User: What surface of the target does this antibody Fv cover?

The target is the pilus assembly protein PilZ from Methylobacterium: MLDRRHTGRRDLFRIGELHLPGTSYPLGCLVLDASETGALIEVGFSDVIPDQFRLTVTADALDRRCEVVRRKKRTLGVTFLA

The starting design is: VH: EVQLVESGGGLVQPGGSLRLSCAASGFIFRNSIIHWVRQAPGKGLEWVASIKVRDGETSYADSVKGRFTISADTSKNTAYLQMNSLRAEDTAVYYCARSPYLDFLSGPGPNYWGQGTLVTVSS VL: DIQMTQSPSSLSASVGDRVTITCRASQSIDDDLAWYQQKPGKAPKLLIYSASYLKSGVPSRFSGSRSGTDFTLTISSLQPEDFATYYCQQSYSEPLTFGQGTKVEIK

Predicted complex (target, then binder):
């Protein structure tokens, strides 16, 4: 269950892409929730995801650098960097 | 680069007051939880207070509640700890630390720390 | 309040040794546990977050694991720069609480 104590969060299910340092091909993800400060994303079962990457969501024109701040199995909590 | 720079420490008599400052740069201040964590000489780390910068929500350890006040000024990217009614047991190095604020999760612990400022409460 | 019981309080080891430090939470904290390294006169430095994930830039000889409410920090081959005090810290609920620390010293 997502913690909803924080206002401004929306429950959105979007297809996103992770652009990892040192690779040219993106990894797919599911954006489970997002806000102006960050996102909750779900990644592939076997994906190895570093602490920082770029997240794009084409449908929303989202393109933000992210830092992973919490991990739980395939779910990552990320905060947007400046 | 991320920086947290504490200032305002010093020697003070019991019952006195001090105000600590934590100047922040290199991250989005509004998207942060700022913490004060102290360490008495030769002892471990003790959480003191936190503020969610975006909405101003604060929390305090029982040992300081009613005596200390945490605040933040987004126009200056600076957090403060106002310490009143100081006691000898408040003697410690006070660290400023930052956690990212996440709208949909419990706050993670600090990911960056300042270098600390020493507060000595002694007659 | 959630108590974090850390052991041992100190240990002596040689360069190259495998070092294990444990931390027990007084109740379930999910994976909301971090490990910090602190050298004398310096601020704590985040090593591991979410119980088992290395912070960027931390050497791979550090690892973290969880079994229920028991958490372990392991240094697979101790290096000279690893002599420091290590703290666990839970962020599941306020007040945020730290273990008492483990000082790792030169044998």
């Amino acid at each position: 269950m997502l913690d909803r104590r924080h206002t401004g969060r929306r429950d959105l299910f979007r297809i996103g892409e992770l652009h990892l340092p040192g690779t040219s091909y993106p990894l797919g993800c599911l954006v489970l929730d997002a806000s102006e400060t960050g996102a909750l994303i779900e990644v592939g079962f076997s994906d190895v995801i570093p602490d920082q990457f770029r997240l794009t969501v084409t449908a929303d024109a989202l393109d933000r650098r992210c830092e992973v701040v919490r991990r739980k199995k395939r779910t990552l909590g990320v905060t947007f960097l400046a | 680069e991320v920086q947290l720079v504490e200032s305002g420490g010093g020697l003070v008599q019991p019952g006195g007051s001090l105000r600590l400052s934590c100047a922040a740069s290199g991250f989005i201040f509004r998207n942060s939880i700022i913490h004060w964590v102290r360490q008495a000489p030769g002892k471990g780390l003790e959480w003191v207070a936190s503020i969610k910068v975006r909405d101003g929500e604060t929390s305090y350890a029982d040992s300081v509640k009613g005596r200390f006040t945490i605040s933040a000024d987004t126009s200056k990217n600076t957090a403060y700890l106002q310490m009143n009614s100081l006691r000898a047991e408040d003697t410690a190095v006070y660290y400023c630390a930052r956690s990212p604020y996440l709208d949909f999760l419990s706050g993670p612990g600090p990911n960056y720390w300042g270098q600390g400022t020493l507060v000595t409460v002694s007659s | 309040d959630i108590q974090m019981t850390q052991s041992p309080s100190s240990l002596s080891a040689s360069v190259g040794d495998r070092v294990t430090i444990t931390c027990r939470a007084s109740q379930s904290i999910d994976d909301d546990l971090a490990w910090y390294q602190q050298k004398p006169g310096k601020a704590p430095k985040l090593l591991i977050y979410s119980a088992s994930y290395l912070k960027s830039g931390v050497p791979s000889r550090f690892s973290g694991s969880r079994s229920g409410t028991d958490f372990t920090l392991t240094i697979s081959s101790l290096q000279p720069e690893d002599f420091a005090t290590y703290y666990c810290q839970q962020s599941y609920s306020e007040p945020l609480t730290f273990g008492q620390g483990t000082k790792v010293e030169i044998k």

Model: It covers a patch of strands and adjoining loops, with Gly38, Leu40, Val69 and Thr79 offering packing surfaces among the charged Glu36, Asp51, Glu67, Arg70 and Arg71. Target residues carry no prefix, while H: and L: mark the binder's heavy and light chains, each numbered sequentially. All structures and outcomes here are predictions, untested by experiment.

User: With the starting design as the reference, what does L:Ser56Asn do?

Model: L:Ser56, in CDR-L2, rests against Asp51 and hydrogen-bonds to it through its own backbone. The variant ranks about level with the reference, which stays. Asparagine keeps both contacts, probably because a backbone bond depends little on the side chain.

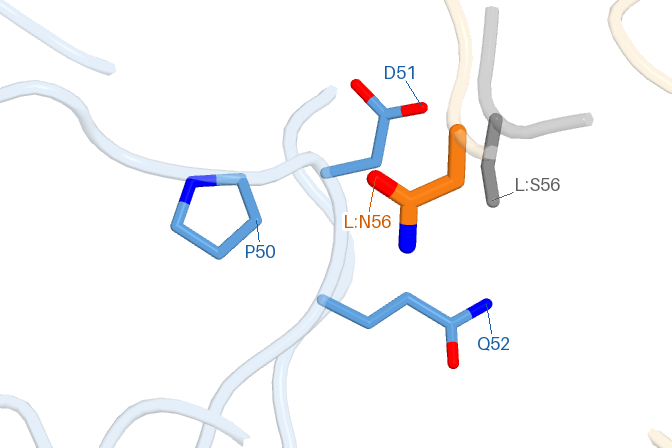
L:Ser56Asn is shown near Pro50, Asp51 and Gln52, with the old side chain gray, the new one orange and target residues blue. Here and below, any dashes link polar atoms that lie close in one sampled model; only those that persist from model to model count as bonds in the text.

User: What about H:Phe104Asn + L:Tyr49Phe?

Model: H:Phe104, in CDR-H3, lies over Gly38, Ala39 and Leu40. The framework residue L:Tyr49 lines Val68 through Arg71 and hydrogen-bonds to Asp51 and Arg71. The pair ranks worse. No reliable binding arrangement emerges, so losing either the phenylalanine ring or the tyrosine hydroxyl could be responsible.

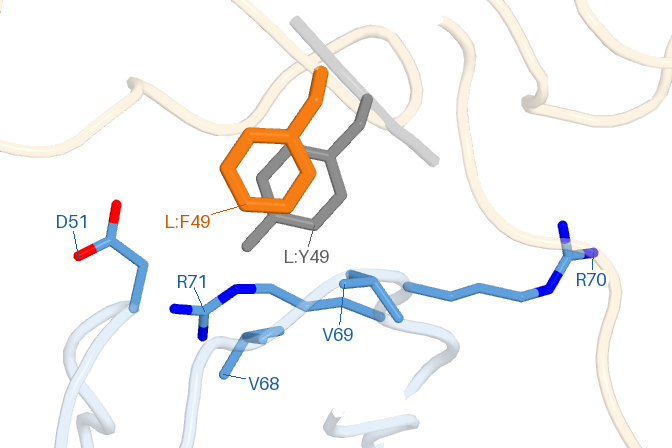
L:Tyr49Phe is shown with Asp51, Val69, Arg70 and Arg71.

User: How does H:Ile28Leu + H:Leu105Gly fare?

Model: H:Ile28, in CDR-H1, touches Ala82, and H:Leu105, in CDR-H3, meets Leu40 and Arg70. The ranking is essentially unchanged. The new leucine contacts Leu81, while glycine only grazes Arg70, suggesting that a large side chain at H:105 is dispensable here.

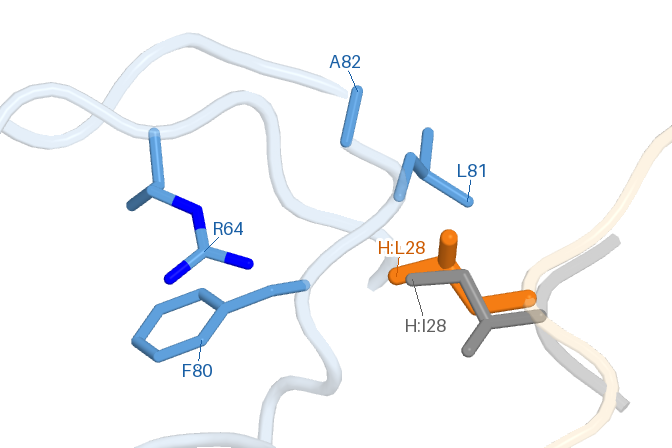
H:Ile28Leu is shown beside Phe80, Leu81 and Ala82.

User: And H:Ser106Ile + L:Tyr53Leu?

Model: H:Ser106, in CDR-H3, has no lasting target contact, while L:Tyr53, in CDR-L2, leans on Arg71. This step scores below the reference. The complex cannot be placed with confidence. Losing an aromatic face against arginine may hurt, as may putting a branched side chain in the loop.

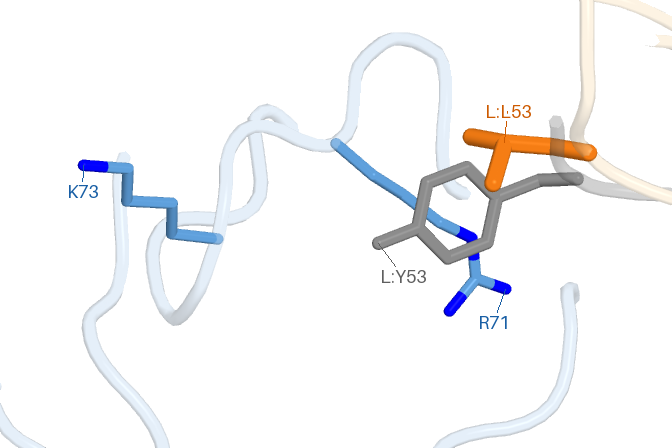
L:Tyr53Leu is shown with Arg71 and Lys73.

User: What happens with H:Asp103Asn + H:Leu105Phe?

Model: In CDR-H3, H:Asp103 brushes Ser35, and H:Leu105 sits against Leu40 and Arg70. The design roughly ties with the reference and is not kept. Asparagine still brushes Ser35, and phenylalanine adds Gly77 to leucine's contacts. With glycine also tolerated, H:105 seems fairly indifferent to size.

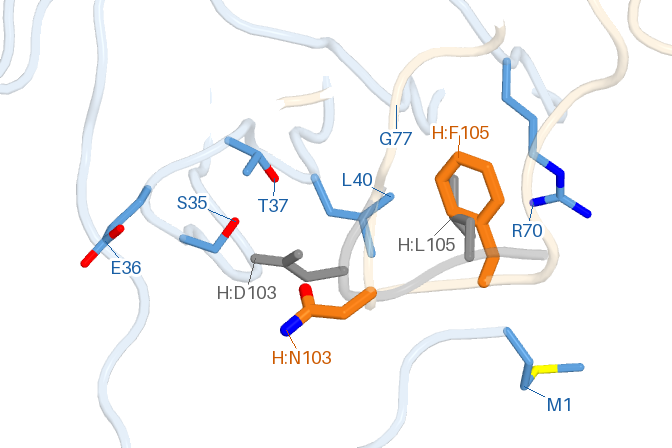
H:Asp103Asn + H:Leu105Phe is shown with Ser35, Leu40, Arg70 and Gly77.

User: What of H:Ile28Ala + H:Pro100Ile?

Model: H:Ile28 touches Ala82, and H:Pro100, in CDR-H3, fits against Val69 and Thr79. The combination ranks lower. There is no trustworthy pose to inspect, but alanine may be too short to reach the target, or isoleucine too bulky for proline's place.

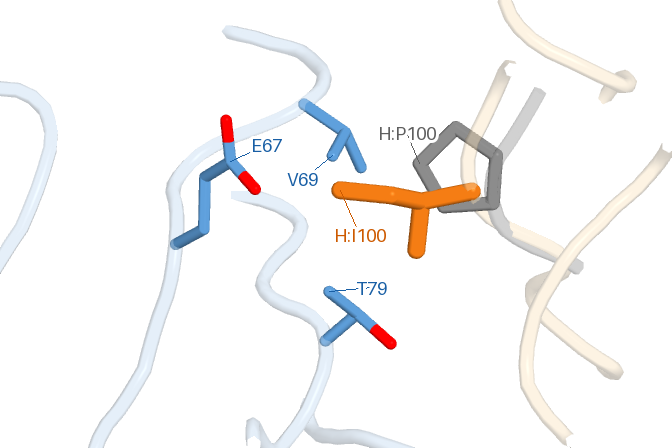
H:Pro100Ile is shown near Glu67, Val69 and Thr79.

User: How about H:Leu102Val + H:Ser106His?

Model: H:Leu102, in CDR-H3, touches Thr79, and H:Ser106 has no stable partner. This design scores far above the reference and replaces it. Valine contacts Thr37 and Gly38 as well as Thr79, and the backbone of H:His106 hydrogen-bonds to Arg70. The backbone of H:Asp103 also gains a bond to Thr37. The shorter valine may let the loop settle closer, though this step cannot separate the two changes.

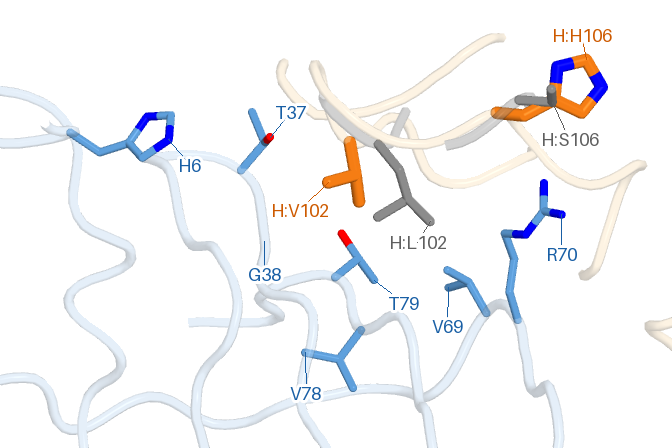
H:Leu102Val + H:Ser106His is shown with Thr37, Gly38, Arg70 and Thr79.

User: From there, what does H:Asn31Asp + H:Val102Leu do?

Model: H:Asn31, in CDR-H1, touches Thr37, while H:Val102 meets Thr37, Gly38 and Thr79. The result is expected to be a weaker binder. Aspartate still touches Thr37, but leucine keeps only Thr79, and H:Asp103 loses its bonds to Thr37. That fits a preference for a compact residue at H:102, although the added charge may also matter.

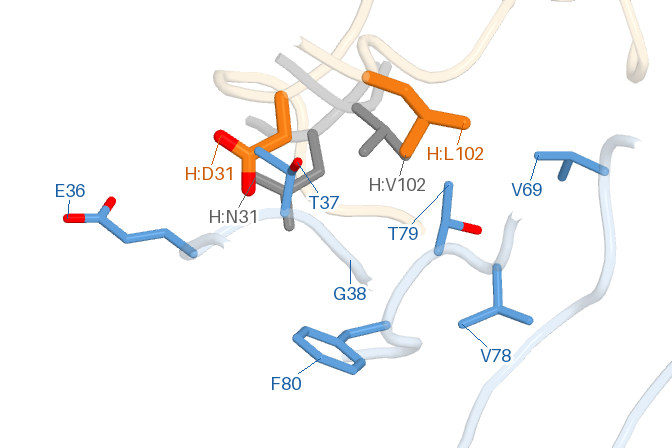
H:Asn31Asp + H:Val102Leu is shown with Glu36, Thr37, Gly38 and Thr79.

User: And H:Asn31His + L:Asp32Gly?

Model: H:Asn31 rests on Thr37, and L:Asp32, in CDR-L1, forms a salt bridge with Arg70. The variant ranks worse. Histidine preserves the Thr37 contact, whereas glycine loses hold of the target. The missing charge pair is a plausible cause, but a cost from histidine cannot be excluded.

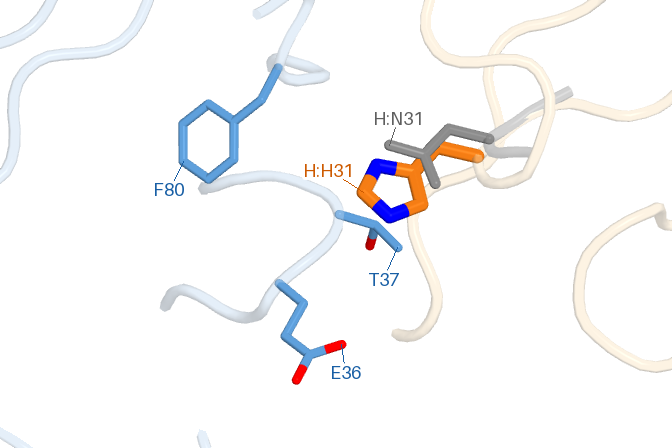
H:Asn31His is shown near Glu36, Thr37 and Phe80.

User: Where does H:Val102Leu + H:His106Pro land?

Model: H:Val102 nestles against Thr37, Gly38 and Thr79, and H:His106 bonds to Arg70 through its backbone. The pair scores below the reference. Leucine touches Val69 and Thr79, proline makes no persistent contact, and the backbone bond from H:Asp103 to Thr37 disappears again. Leucine may displace the loop, while proline restricts the backbone and lacks an amide hydrogen to donate.

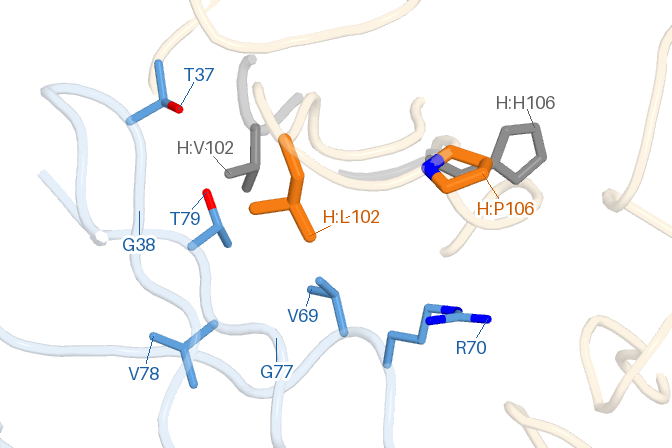
H:Val102Leu + H:His106Pro is shown with Thr37, Val69, Arg70 and Thr79.

User: What does H:Pro100Ala do alone?

Model: H:Pro100 lies against Val69 and Thr79. The change ranks better and is carried into the reference. Alanine touches the same residues, so the contacts do not explain the gain. A small side chain without proline's ring constraint may fit more easily, which agrees with the poorer result for the pair containing isoleucine here.

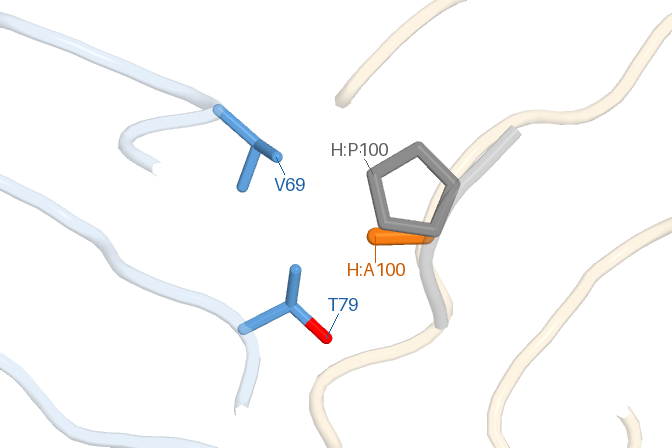
H:Pro100Ala is shown with Val69 and Thr79.

User: What about H:Tyr101Phe + H:Tyr112Lys?

Model: Both are in CDR-H3, where H:Tyr101 skims Thr37 and H:Tyr112 now touches and hydrogen-bonds to Glu67. The ranking hardly moves, so the reference stands. Phenylalanine skims Thr37 and Thr79, and lysine finds no steady partner despite the nearby acid. A new salt bridge between L:Lys55 and Asp51 may offset the loss.

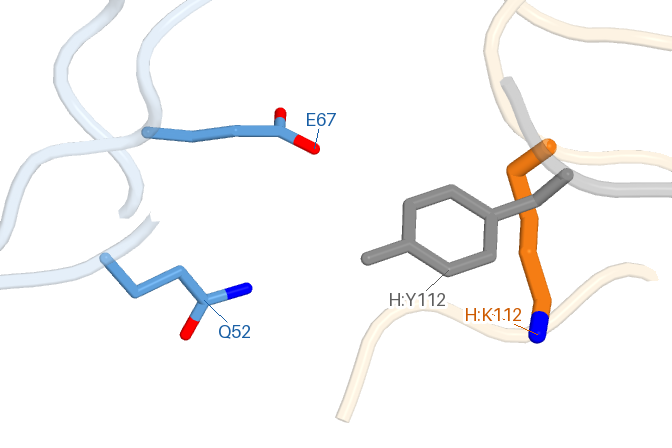
H:Tyr112Lys is shown near Gln52 and Glu67.

User: How does H:Ile28Phe + L:Ser56Tyr compare?

Model: In this reference, H:Ile28 contacts Leu81 and Ala82, and L:Ser56 hydrogen-bonds to both the side chain and backbone of Asp51. The variant ranks lower. Phenylalanine keeps isoleucine's partners, but tyrosine retains only the bond from its own backbone. The H:His106 bond to Arg70 also goes, as do the links from H:Tyr112 and L:Lys55 to Glu67. Tyrosine may be too large for this polar spot, though its effect is not isolated.

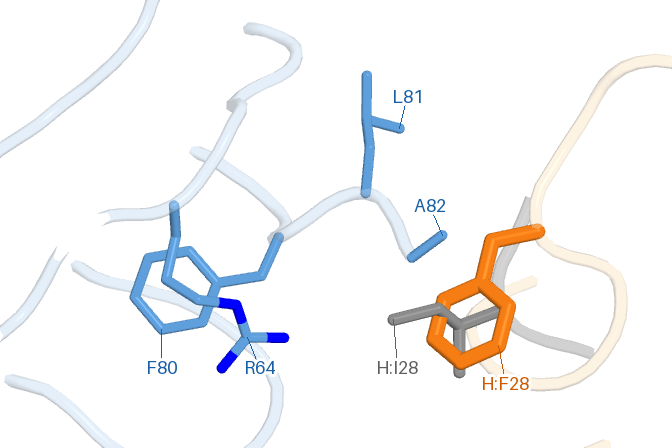
H:Ile28Phe is shown with Arg64, Leu81 and Ala82.

User: And H:Pro108Ile + L:Glu94Leu?

Model: H:Pro108, in CDR-H3, touches Val69, while L:Glu94, in CDR-L3, has no regular target contact. This design is expected to be a stronger binder and becomes the reference. Isoleucine stays on Val69, and leucine does not engage the target. Elsewhere, H:Phe104 reaches Arg9 and L:Lys55 pairs with Asp51, while H:Tyr112 loses its bond to Glu67. Better nonpolar packing or a relaxed loop could explain the gain, but removing glutamate's charge may contribute.

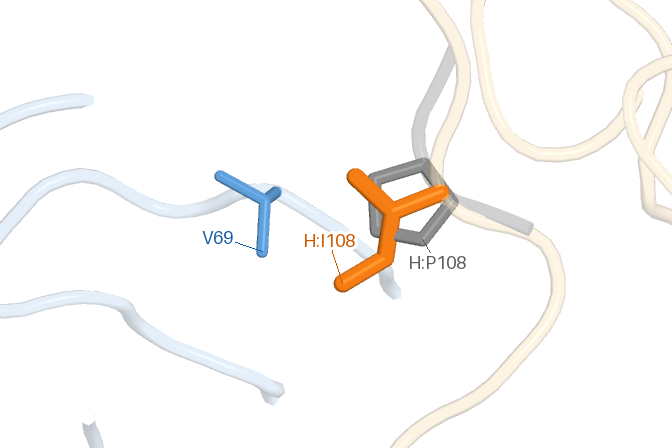
H:Pro108Ile is shown beside Val69.

User: What comes of H:Tyr112Lys + L:Tyr53Trp?

Model: H:Tyr112 now only grazes Gln52 and Glu67, while L:Tyr53 lies on Arg71 and hydrogen-bonds to the Lys73 backbone. The pair scores about even with the reference and is not adopted. Lysine again finds no partner, and tryptophan rests against Arg71 and Lys73. Another aromatic ring can apparently stand in for tyrosine.

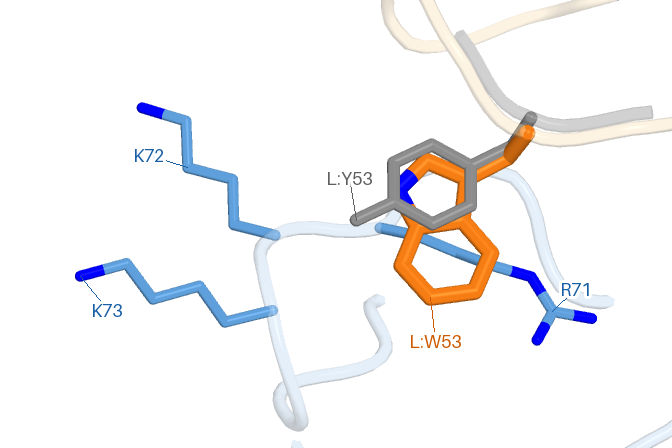
L:Tyr53Trp is shown with Arg71, Lys72 and Lys73.

User: What does H:Asn31Asp + H:Asn111Asp do?

Model: H:Asn31 touches Thr37, and H:Asn111, in CDR-H3, hydrogen-bonds to Glu67. This step ranks worse. H:Asp31 keeps its contact, but H:Asp111 puts a negative charge beside Glu67, and L:Lys55 and L:Ser56 lose bonds to Asp51. Repulsion is a likely cause, although H:Asn31Asp also appears in an earlier lower-ranking pair.

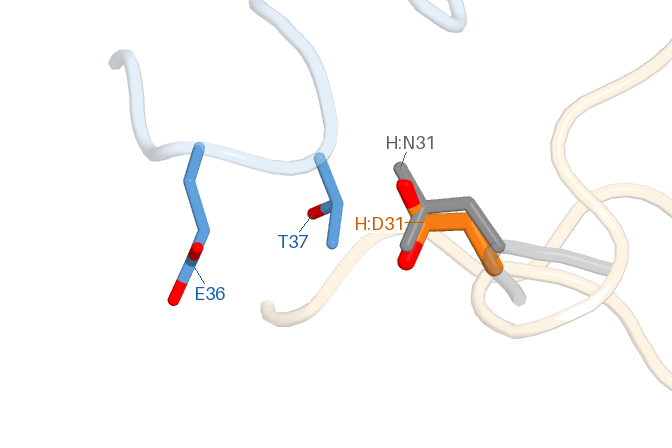
H:Asn31Asp is shown near Glu36 and Thr37.

User: How about H:Ile28Gly + L:Tyr53Leu?

Model: H:Ile28 covers Leu81 and Ala82, and L:Tyr53 engages Arg71 and the Lys73 backbone. The design scores far below the reference. Glycine scarcely reaches Leu81, and leucine keeps Arg71 but loses the Lys73 bond. L:Tyr49 also lets go of Asp51, and H:Val102 of Thr37. Trimming contacts on both chains may shift the whole Fv, with neither change's share known.

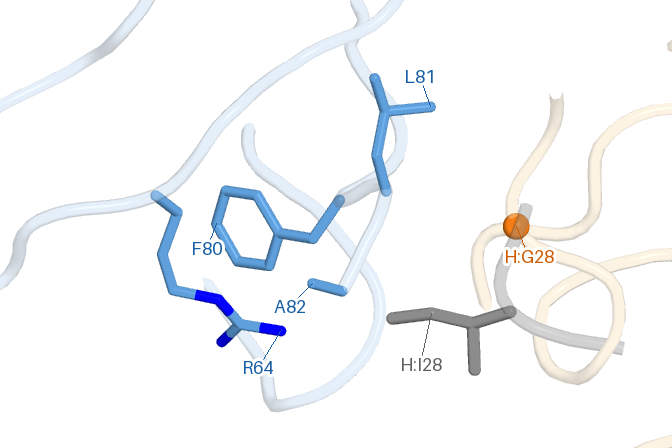
H:Ile28Gly is shown with Phe80, Leu81 and Ala82.

User: Which design ranks highest overall?

Model: It is the one carrying H:Pro100Ala + H:Leu102Val + H:Ser106His + H:Pro108Ile + L:Glu94Leu, which ranks far better than the start and has a confidently predicted interface.

Its sequence is: VH: EVQLVESGGGLVQPGGSLRLSCAASGFIFRNSIIHWVRQAPGKGLEWVASIKVRDGETSYADSVKGRFTISADTSKNTAYLQMNSLRAEDTAVYYCARSAYVDFLHGIGPNYWGQGTLVTVSS VL: DIQMTQSPSSLSASVGDRVTITCRASQSIDDDLAWYQQKPGKAPKLLIYSASYLKSGVPSRFSGSRSGTDFTLTISSLQPEDFATYYCQQSYSLPLTFGQGTKVEIK

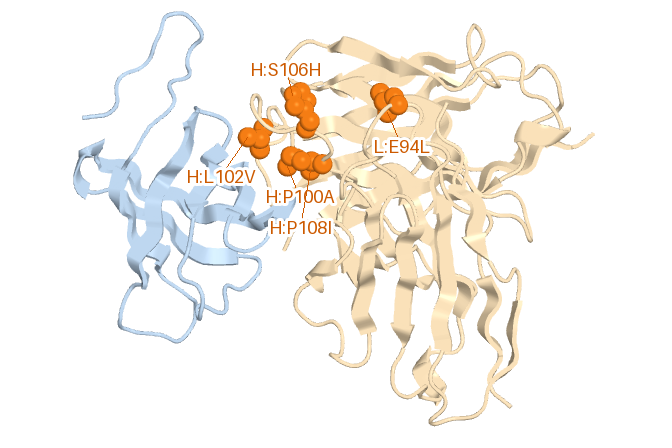
The whole complex is shown with the target pale blue, the binder pale orange and the side chains that differ from the start as orange spheres.

User: What does this target want from a binder?

Model: The predictions favor a close-fitting CDR-H3, with small H:Ala100 against Val69 and Thr79, compact H:Val102 against Thr37 and Gly38, aromatic H:Phe104 over Gly38 through Leu40, and nonpolar H:Ile108 on Val69. Backbone bonds from H:Asp103 to Thr37 and from H:His106 to Arg70 accompany that fit.

Around the loop, they favor a medium aliphatic residue at H:28, tyrosine at L:49, an aromatic ring at L:53 and a small polar residue at L:56. The target's acids meet complementary partners: H:Arg54 at Glu36, H:Arg98 and H:Asn111 at Glu67, and L:Lys55 at Asp51. H:105 and H:112 appear tolerant.

They argue against leucine at H:102, proline or bulk at H:100, an acid beside Glu67, and stripping down H:28, H:104, L:32 or L:53. Among the gains, only H:Pro100Ala is isolated, so preferences drawn from paired changes remain less certain.